The target is the CPXCG motif-containing cysteine-rich protein from Bacillales.

Target sequence: MAFLPFSHTWPYEQQGKDFYIETCPYCQTEHVLTPLKEKDVAQAKESFKVRLVMPCCHKVMTIVEADDDYFWADEPLRK

Starting antibody Fv, with heavy (HC) and light (LC) chains each numbered sequentially: VH: QVQLQQSGPELVKPGASVKMSCKASGYTFTYGLMGWVKQRTGQGLEWIGEILPSAGKTYYNEKFKDKATLTADKSSNTAYMQLSSLTSEDSAVYFCAREDPDLGPYFAYWGQGTTVTVSS VL: DIELTQSPASLSASVGETVTITCRASGNTNGYLAWYQQKQGKSPQLLVYKASNLVDGVPSRFSGSGSGTQYSLKINSLQPEDFGSYYCQHGLDSPSTTFGGGTKLEIK

A model of the two together, with the target as the first chain:
């Protein structure tokens, strides 16, 4: 677990090779299929920086850490 | 009102180390990455790396990973860069810079630069 | 990593002229490309983000365009304060941020 507050987290789900965000933290669009690939999430789990372009609004999430349940961003995602 | 104030110029000998600072104000220092950029006289811009002050996590350009060390002090809202084993190729202006999260992965705010001169 | 190639490397122009500077990427940047202006002795300043969006306060004589691998910065009716260096930048690729080599715009 990174030394970041829980406010920097956002839940994601893997279904097969696809990665989903149920609700976009920026624009509130539901059922977002992200463009992330398995290698991108593996990189984030190894603490490499990964940029996620949200397909719904084009905001960029800078993921600095990931675990099996959450992406951890460089700034708060929970308003 | 975001301001990045960098430390003054440094005149240093080859083989030495130097540590420069970038003091931030006008935003929450622990939110987002602070970047560092090199520019030799008459040359272009090179990204050195970034630091996440909230966690002390660093990301380096492979070219600079054995040259630069990035740190941050949350209590003083100050980011630091140390350059080691200085040579004439390290003579440059060094900028700190940060992104505006509303604009994207672009350096919206820049420090005034710290000039390092390595004299042989 | 994506490499950015700017052209021309230098350009001479007169006040009142219109100039175009180009930036070619080695791979698709999906419009995540920025332009910076740097006046001599000063820090770079962000002019354009996401290919075509002007930062607040940037004069409308500046415009960015392009997609995929080719991008341009156009400056209509050059003013004396527009001379300096211009850089393109792409920061979407992890872990690196990449700058173009720069274009020096000089007064003729």
């Amino acid at each position: 677990m990174a030394f970041l507050p829980f406010s920097h987290t956002w839940p994601y789900e893997q279904q097969g090779k696809d990665f989903y965000i149920e609700t976009c933290p920026y624009c509130q669009t539901e059922h977002v299929l992200t463009p992330l690939k398995e290698k991108d999430v593996a990189q984030a789990k190894e603490s490499f920086k990964v940029r996620l372009v949200m397909p719904c609004c084009h905001k960029v999430m800078t993921i600095v850490e990931a675990d099996d349940d959450y992406f951890w961003a460089d700034e708060p995602l929970r308003k | 009102q975001v301001q990045l104030q960098q430390s003054g110029p440094e005149l240093v000998k080859p083989g030495a180390s130097v540590k420069m600072s970038c003091k931030a104000s006008g935003y929450t220092f622990t939110y987002g990455l602070m970047g560092w950029v090199k520019q030799r006289t008459g040359q272009g811009l090179e990204w050195i790396g970034e630091i996440l002050p909230s966690a002390g996590k660093t990301y380096y350009n492979e070219k600079f990973k054995d040259k630069a060390t990035l740190t941050a002090d949350k209590s003083s809202n100050t980011a630091y860069m140390q350059l080691s084993s200085l040579t004439s190729e390290d003579s440059a202006v060094y900028f700190c810079a940060r992104e505006d999260p509303d604009l994207g992965p672009y350096f919206a705010y820049w420090g005034q630069g710290t000039t390092v001169t390595v004299s042989s | 990593d994506i490499e950015l190639t700017q052209s021309p490397a230098s350009l001479s122009a007169s006040v009142g002229e219109t100039v175009t500077i180009t930036c070619r990427a080695s791979g698709n940047t999906n419009g995540y490309l920025a332009w910076y202006q740097q006046k001599q002795g000063k820090s770079p300043q962000l002019l354009v983000y996401k290919a075509s969006n002007l930062v607040d306060g940037v004069p409308s004589r500046f415009s960015g365009s392009g997609s995929g691998t080719q991008y341009s910065l156009k400056i209509n009716s050059l003013q004396p304060e527009d001379f300096g260096s211009y850089y393109c930048q792409h920061g979407l690729d992890s872990p690196s941020t990449t700058f173009g080599g720069g274009t020096k715009l000089e007064i003729k």

Every structure here, and every verdict on whether binding rises, falls or holds, comes from computation rather than measurement.

What happens with LC P95L, in CDR-L3?

Result: Predicted binding is essentially unchanged. The proline's backbone hydrogen-bonds to target K49, whereas leucine gives up that bond and rests against target F48. A hydrophobic contact may roughly compensate for the polar one. The starting design remains the baseline, the best design so far.

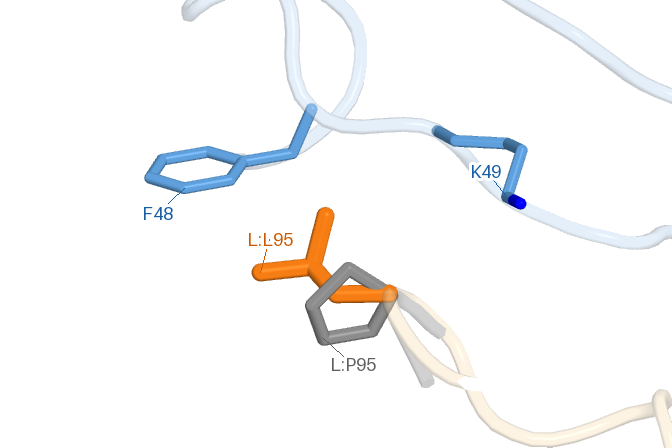
LC P95L beside target F48 and K49, with the old side chain in gray, the new one in orange and target residues in blue. Here and below, any dashes link polar atoms that lie close in one sampled model; the discussion ignores those that don't recur across predictions.

How does the pair HC P105V + LC Y32F fare?

Result: This candidate scores about level with the baseline and is not kept. In CDR-H3, valine retains the proline's contact with target R51 but loses V60. In CDR-L1, phenylalanine still covers target V53 and V60, but cannot make the tyrosine's hydrogen bond to the target H58 backbone. LC K50 now bonds there, perhaps compensating, while HC E99 comes near the like-charged target D74.

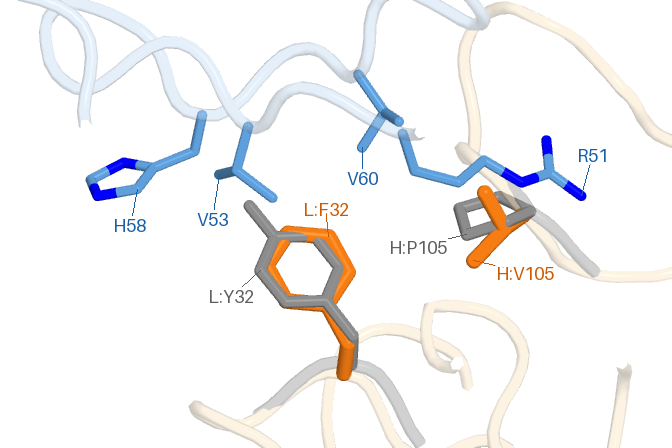
LC Y32F + HC P105V with target R51, V53, H58 and V60.

What does HC L52M do in CDR-H2?

Result: The predicted effect is negative. Both side chains lie against target L4, V64 and D74, but their surroundings shift. HC Y31 and L33 gain contacts with target E75 and D74, respectively, while HC P101 loses E75 and LC Y32 loses H58 and V60. Branched leucine may hold this region in place better than flexible methionine, so it stays.

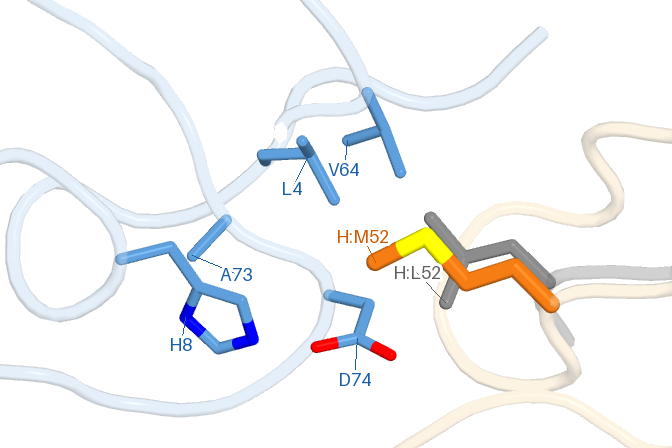
HC L52M among target L4, V64 and D74.

And HC A55I, in the same loop?

Result: Predicted binding is improved. Alanine reaches only target L4, while isoleucine reaches A2 as well. The target's N-terminal stretch is hydrophobic, and a larger nonpolar side chain probably buries more of it. This candidate becomes the baseline.

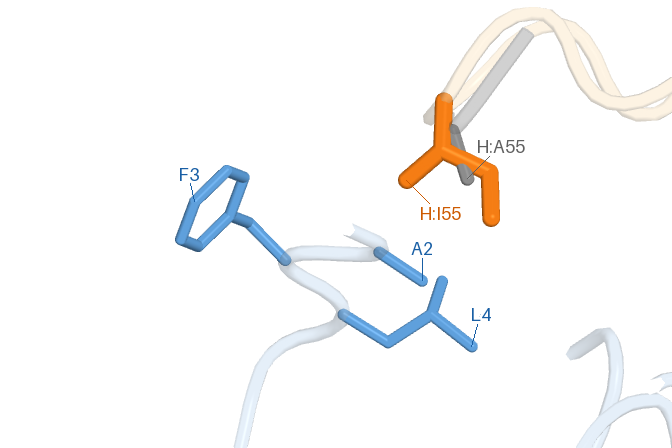
HC A55I next to target A2, F3 and L4.

What follows from HC P105R?

Result: The swap is predicted to be harmful. Proline simply leans on target R51. Arginine adds salt bridges to target D74 and E75 and hydrogen bonds to T62 and the V60 backbone, but brings its positive charge close to R51. Elsewhere, HC K57 gains bonds to target V64 and E65, HC E99 nears the like-charged D74, and LC L92 loses V53. Repulsion and the cost of burying charge may outweigh the new bonds, and the swap is dropped.

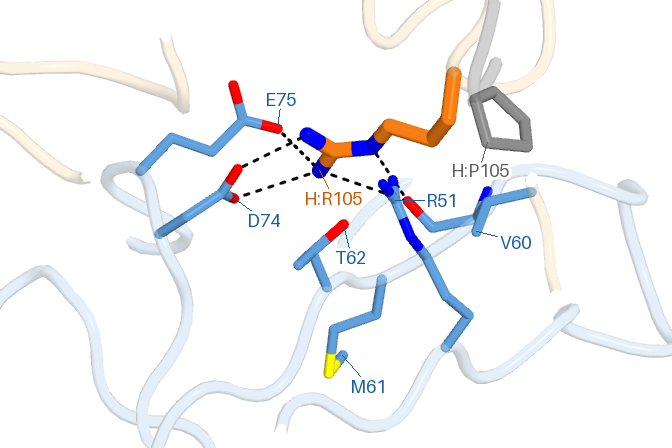
HC P105R with target R51, V60, T62, D74 and E75.

How does LC Y32R compare?

Result: It scores below the baseline. Arginine preserves the tyrosine's hydrogen bond to the target H58 backbone and lies along that residue, but leaves target V53. This suggests that the ring's cover of the valine surface matters more than the hydrogen bond. Tyrosine is retained.

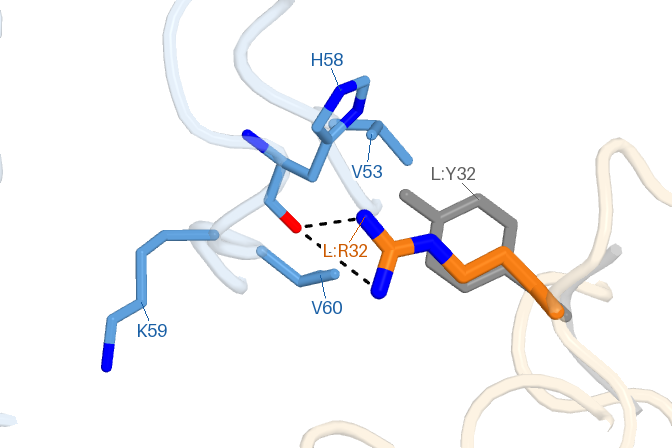
LC Y32R near target V53, H58 and V60.

What comes of LC G91K, in CDR-L3?

Result: Predicted binding is reduced. The glycine backbone hydrogen-bonds to target R51. With lysine, the antibody adopts a different pose, in which the new side chain meets target H58. A long, positive side chain may be hard to accommodate beside R51, and the baseline stands.

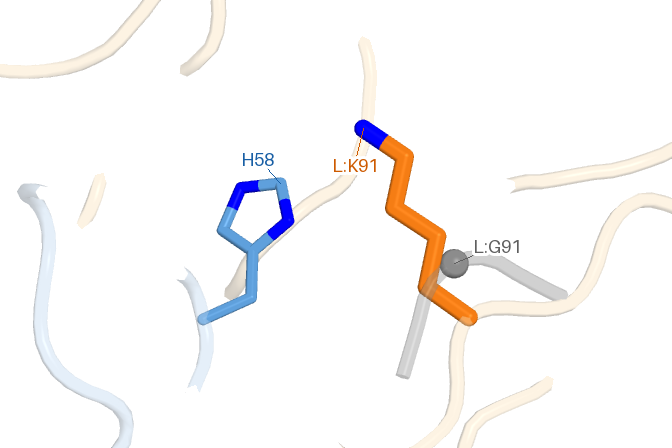
LC G91K and target H58, with the old binder laid onto the new pose.

What about HC S54Y + LC Y32F?

Result: The predicted effect is positive. In CDR-H2, serine only grazes target L4, whereas tyrosine lies against L4 and P5. LC F32 gives up the bond to the target H58 backbone and covers both V53 and V60. Extra nonpolar burial plausibly explains the gain, but neither swap is tested alone, so the credit belongs to the pair. Both enter the baseline.

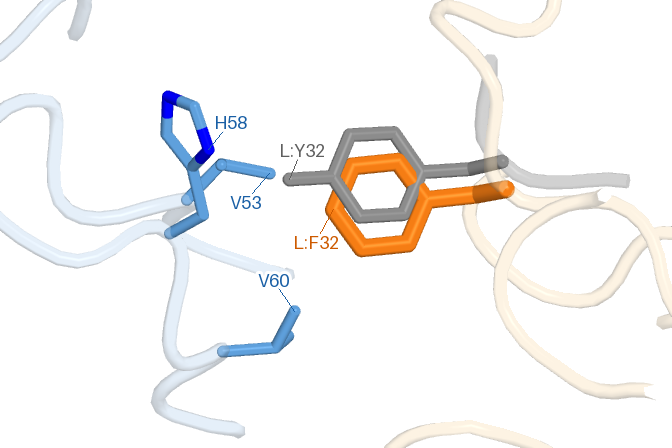
LC Y32F, from this pair, with target V53, H58 and V60.

Where does HC I55S leave the design?

Result: The candidate scores below the baseline. Isoleucine here spans target A2, F3 and L4, while serine hardly reaches L4, and HC P105 also loses target V60. As with the earlier alanine, a small side chain seems to leave this hydrophobic patch underused. Isoleucine stays.

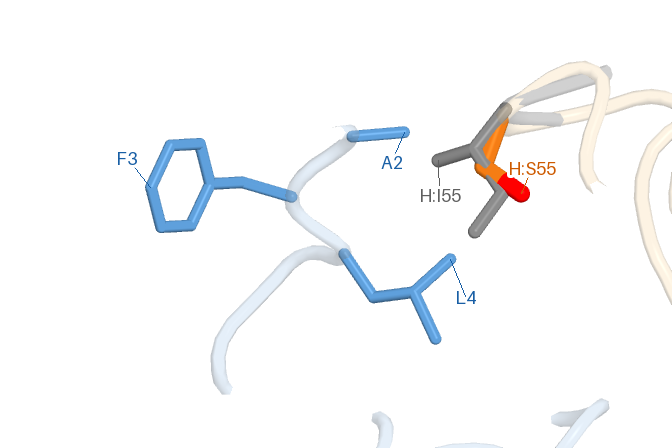
HC I55S beside target A2, F3 and L4.

How do HC Y31N + HC Y59M perform together?

Result: They are predicted to be harmful. In CDR-H1, Y31 touches target H8 and P76, but asparagine keeps only P76. In CDR-H2, methionine still lies along target K49, as Y59 does. HC K57 gains a bond to the target V64 backbone, and LC P95 loses its bond to K49. The lost aromatic surface may be the cost, though neither swap can be singled out. Neither is kept.

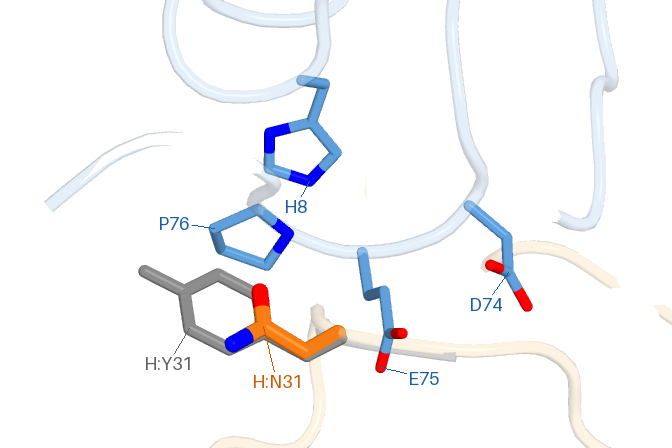
HC Y31N, from this pair, near target H8 and P76.

What is the effect of HC K57Q + HC D102N?

Result: The pair is predicted to be harmless, with no clear gain. K57 in CDR-H2 hydrogen-bonds to the target S47 backbone, and D102 in CDR-H3 forms a salt bridge with target K59. Their neutral replacements only brush those partners. These bonds may be worth little because water competes for them. The baseline is unchanged.

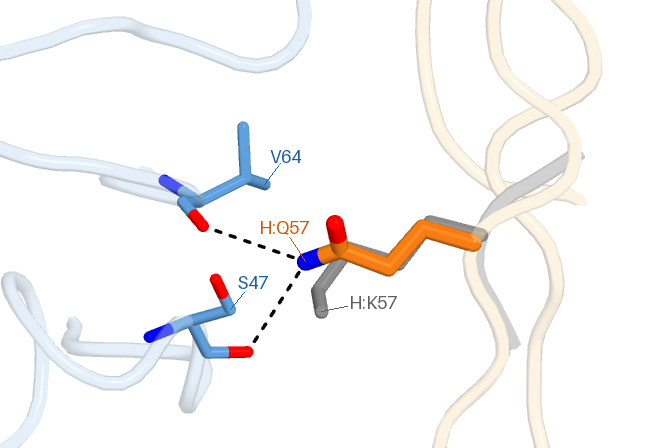
HC K57Q, from this pair, with target S47 and V64.

What if the candidate carries HC G32Q + LC G91L?

Result: Predicted binding is sharply reduced. HC G32, in CDR-H1, makes a backbone-to-backbone hydrogen bond with target D74, which glutamine replaces with a bond to E75. LC L91 keeps the glycine's backbone bond to target R51, but LC P95 loses its bond to K49. Added bulk may disturb these close backbone approaches, although the pair does not show which site suffers more. Both glycines remain.

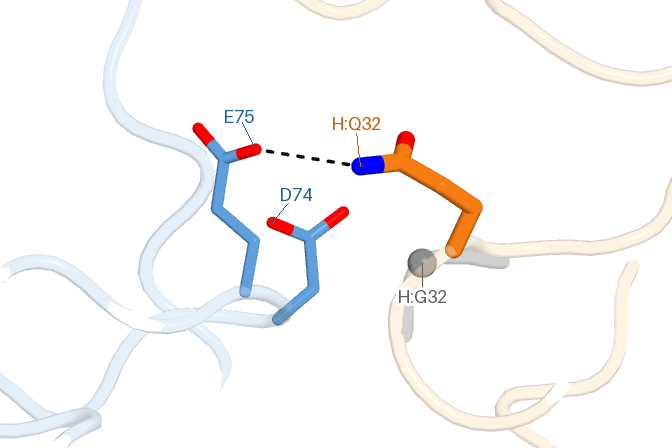
HC G32Q, from this pair, with target D74 and E75.

What does HC L33M bring to CDR-H1?

Result: The swap is predicted to be helpful. Leucine sits at the fringe of target K49, T62 and D74, and methionine adds only a faint touch on V64. HC K57 gains a bond to the V64 backbone, while HC P105 loses target V60. These small shifts do not clearly explain the gain. Methionine joins the baseline.

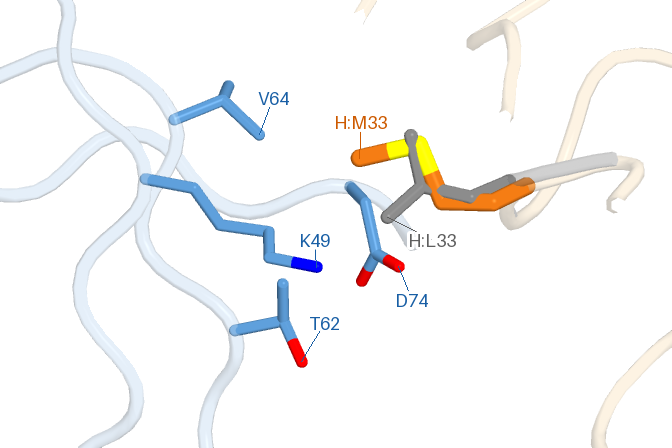
HC L33M among target K49, T62, V64 and D74.

How is HC I55E received?

Result: It scores far below the baseline. Isoleucine rests on target F3 and L4, but the glutamate candidate cannot be placed reliably, so its contacts are unknown. A charge against this nonpolar patch is probably costly, in keeping with the alanine and serine comparisons. The swap is discarded.

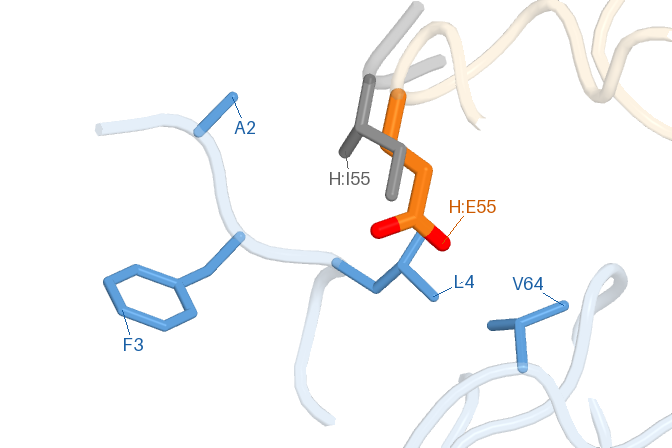
HC I55E near target A2, F3, L4 and V64, with the variant laid onto the earlier design's pose.

What happens with LC L92S, in CDR-L3?

Result: The predicted effect is negative. Leucine nestles against target R51, V53 and V60, while serine keeps just a slight contact with R51. The neighboring hydrogen bonds, from LC G91 to target R51 and LC S94 to target K49, also disappear. Leucine seems both to cover the valines and to seat the loop, and it is retained.

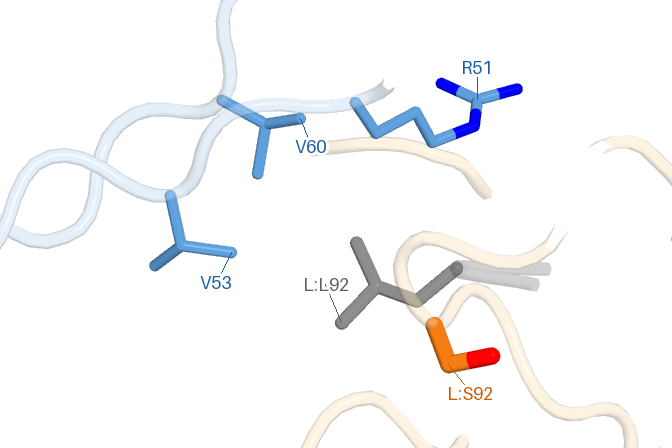
LC L92S with target R51, V53 and V60.

And HC E50Q + LC K50T?

Result: Predicted binding falls steeply. HC E50, in CDR-H2, forms a salt bridge with target K49, while LC K50, in CDR-L2, only skims target H58. After the swaps the pose changes, leaving glutamine loosely near H58 and threonine loosely near target R51. Losing the salt bridge is a plausible cause, but that swap is not isolated. The pair is not kept.

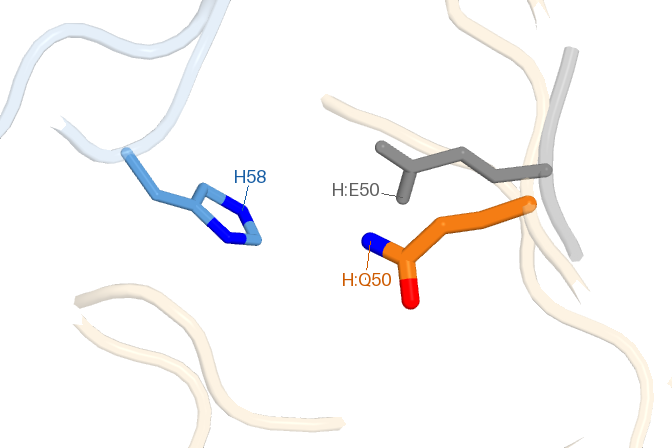
HC E50Q, from this pair, and target H58, with the old binder laid onto the new pose.

The best design overall carries HC L33M + HC S54Y + HC A55I + LC Y32F. It scores far above the start, with a confidently predicted interface.

Its sequence: VH: QVQLQQSGPELVKPGASVKMSCKASGYTFTYGMMGWVKQRTGQGLEWIGEILPYIGKTYYNEKFKDKATLTADKSSNTAYMQLSSLTSEDSAVYFCAREDPDLGPYFAYWGQGTTVTVSS VL: DIELTQSPASLSASVGETVTITCRASGNTNGFLAWYQQKQGKSPQLLVYKASNLVDGVPSRFSGSGSGTQYSLKINSLQPEDFGSYYCQHGLDSPSTTFGGGTKLEIK

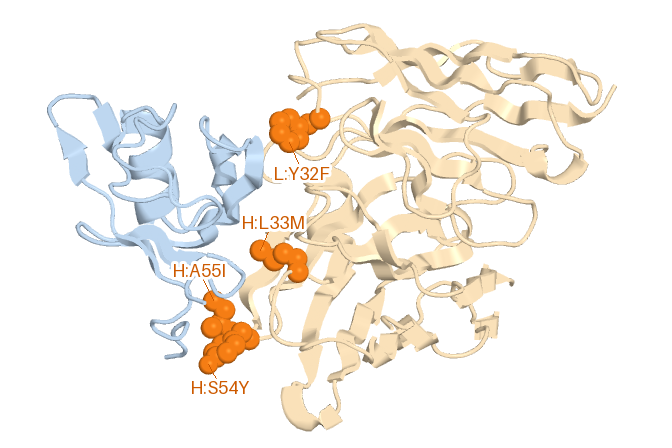
The whole final complex, with the target in pale blue, the binder in pale orange and side chains that differ from the start as orange spheres.

So what does this target want from a binder? The predictions favor nonpolar cover at two patches. Around target F3, L4 and P5, that means isoleucine at HC 55, leucine at HC 52 and tyrosine at HC 54, the last supported only as part of a pair. Around target V53 and V60, it means an aromatic ring at LC 32 and leucine at LC 92. Methionine is preferred at HC 33, for unclear reasons.

The favored models also keep salt bridges from HC E50 to target K49 and from HC E99 to target R51, although E99 is never varied. Glycines at HC 32 and LC 91 bond through their backbones to target D74 and R51, and tyrosines at HC 31 and 59 rest on target P76 and K49. LC 95, and HC 57 and 102 changed together, appear more forgiving.

The predictions disfavor small polar or charged residues on the hydrophobic patches, bulk in place of those glycines, and positive charge beside target R51, even when it brings new salt bridges.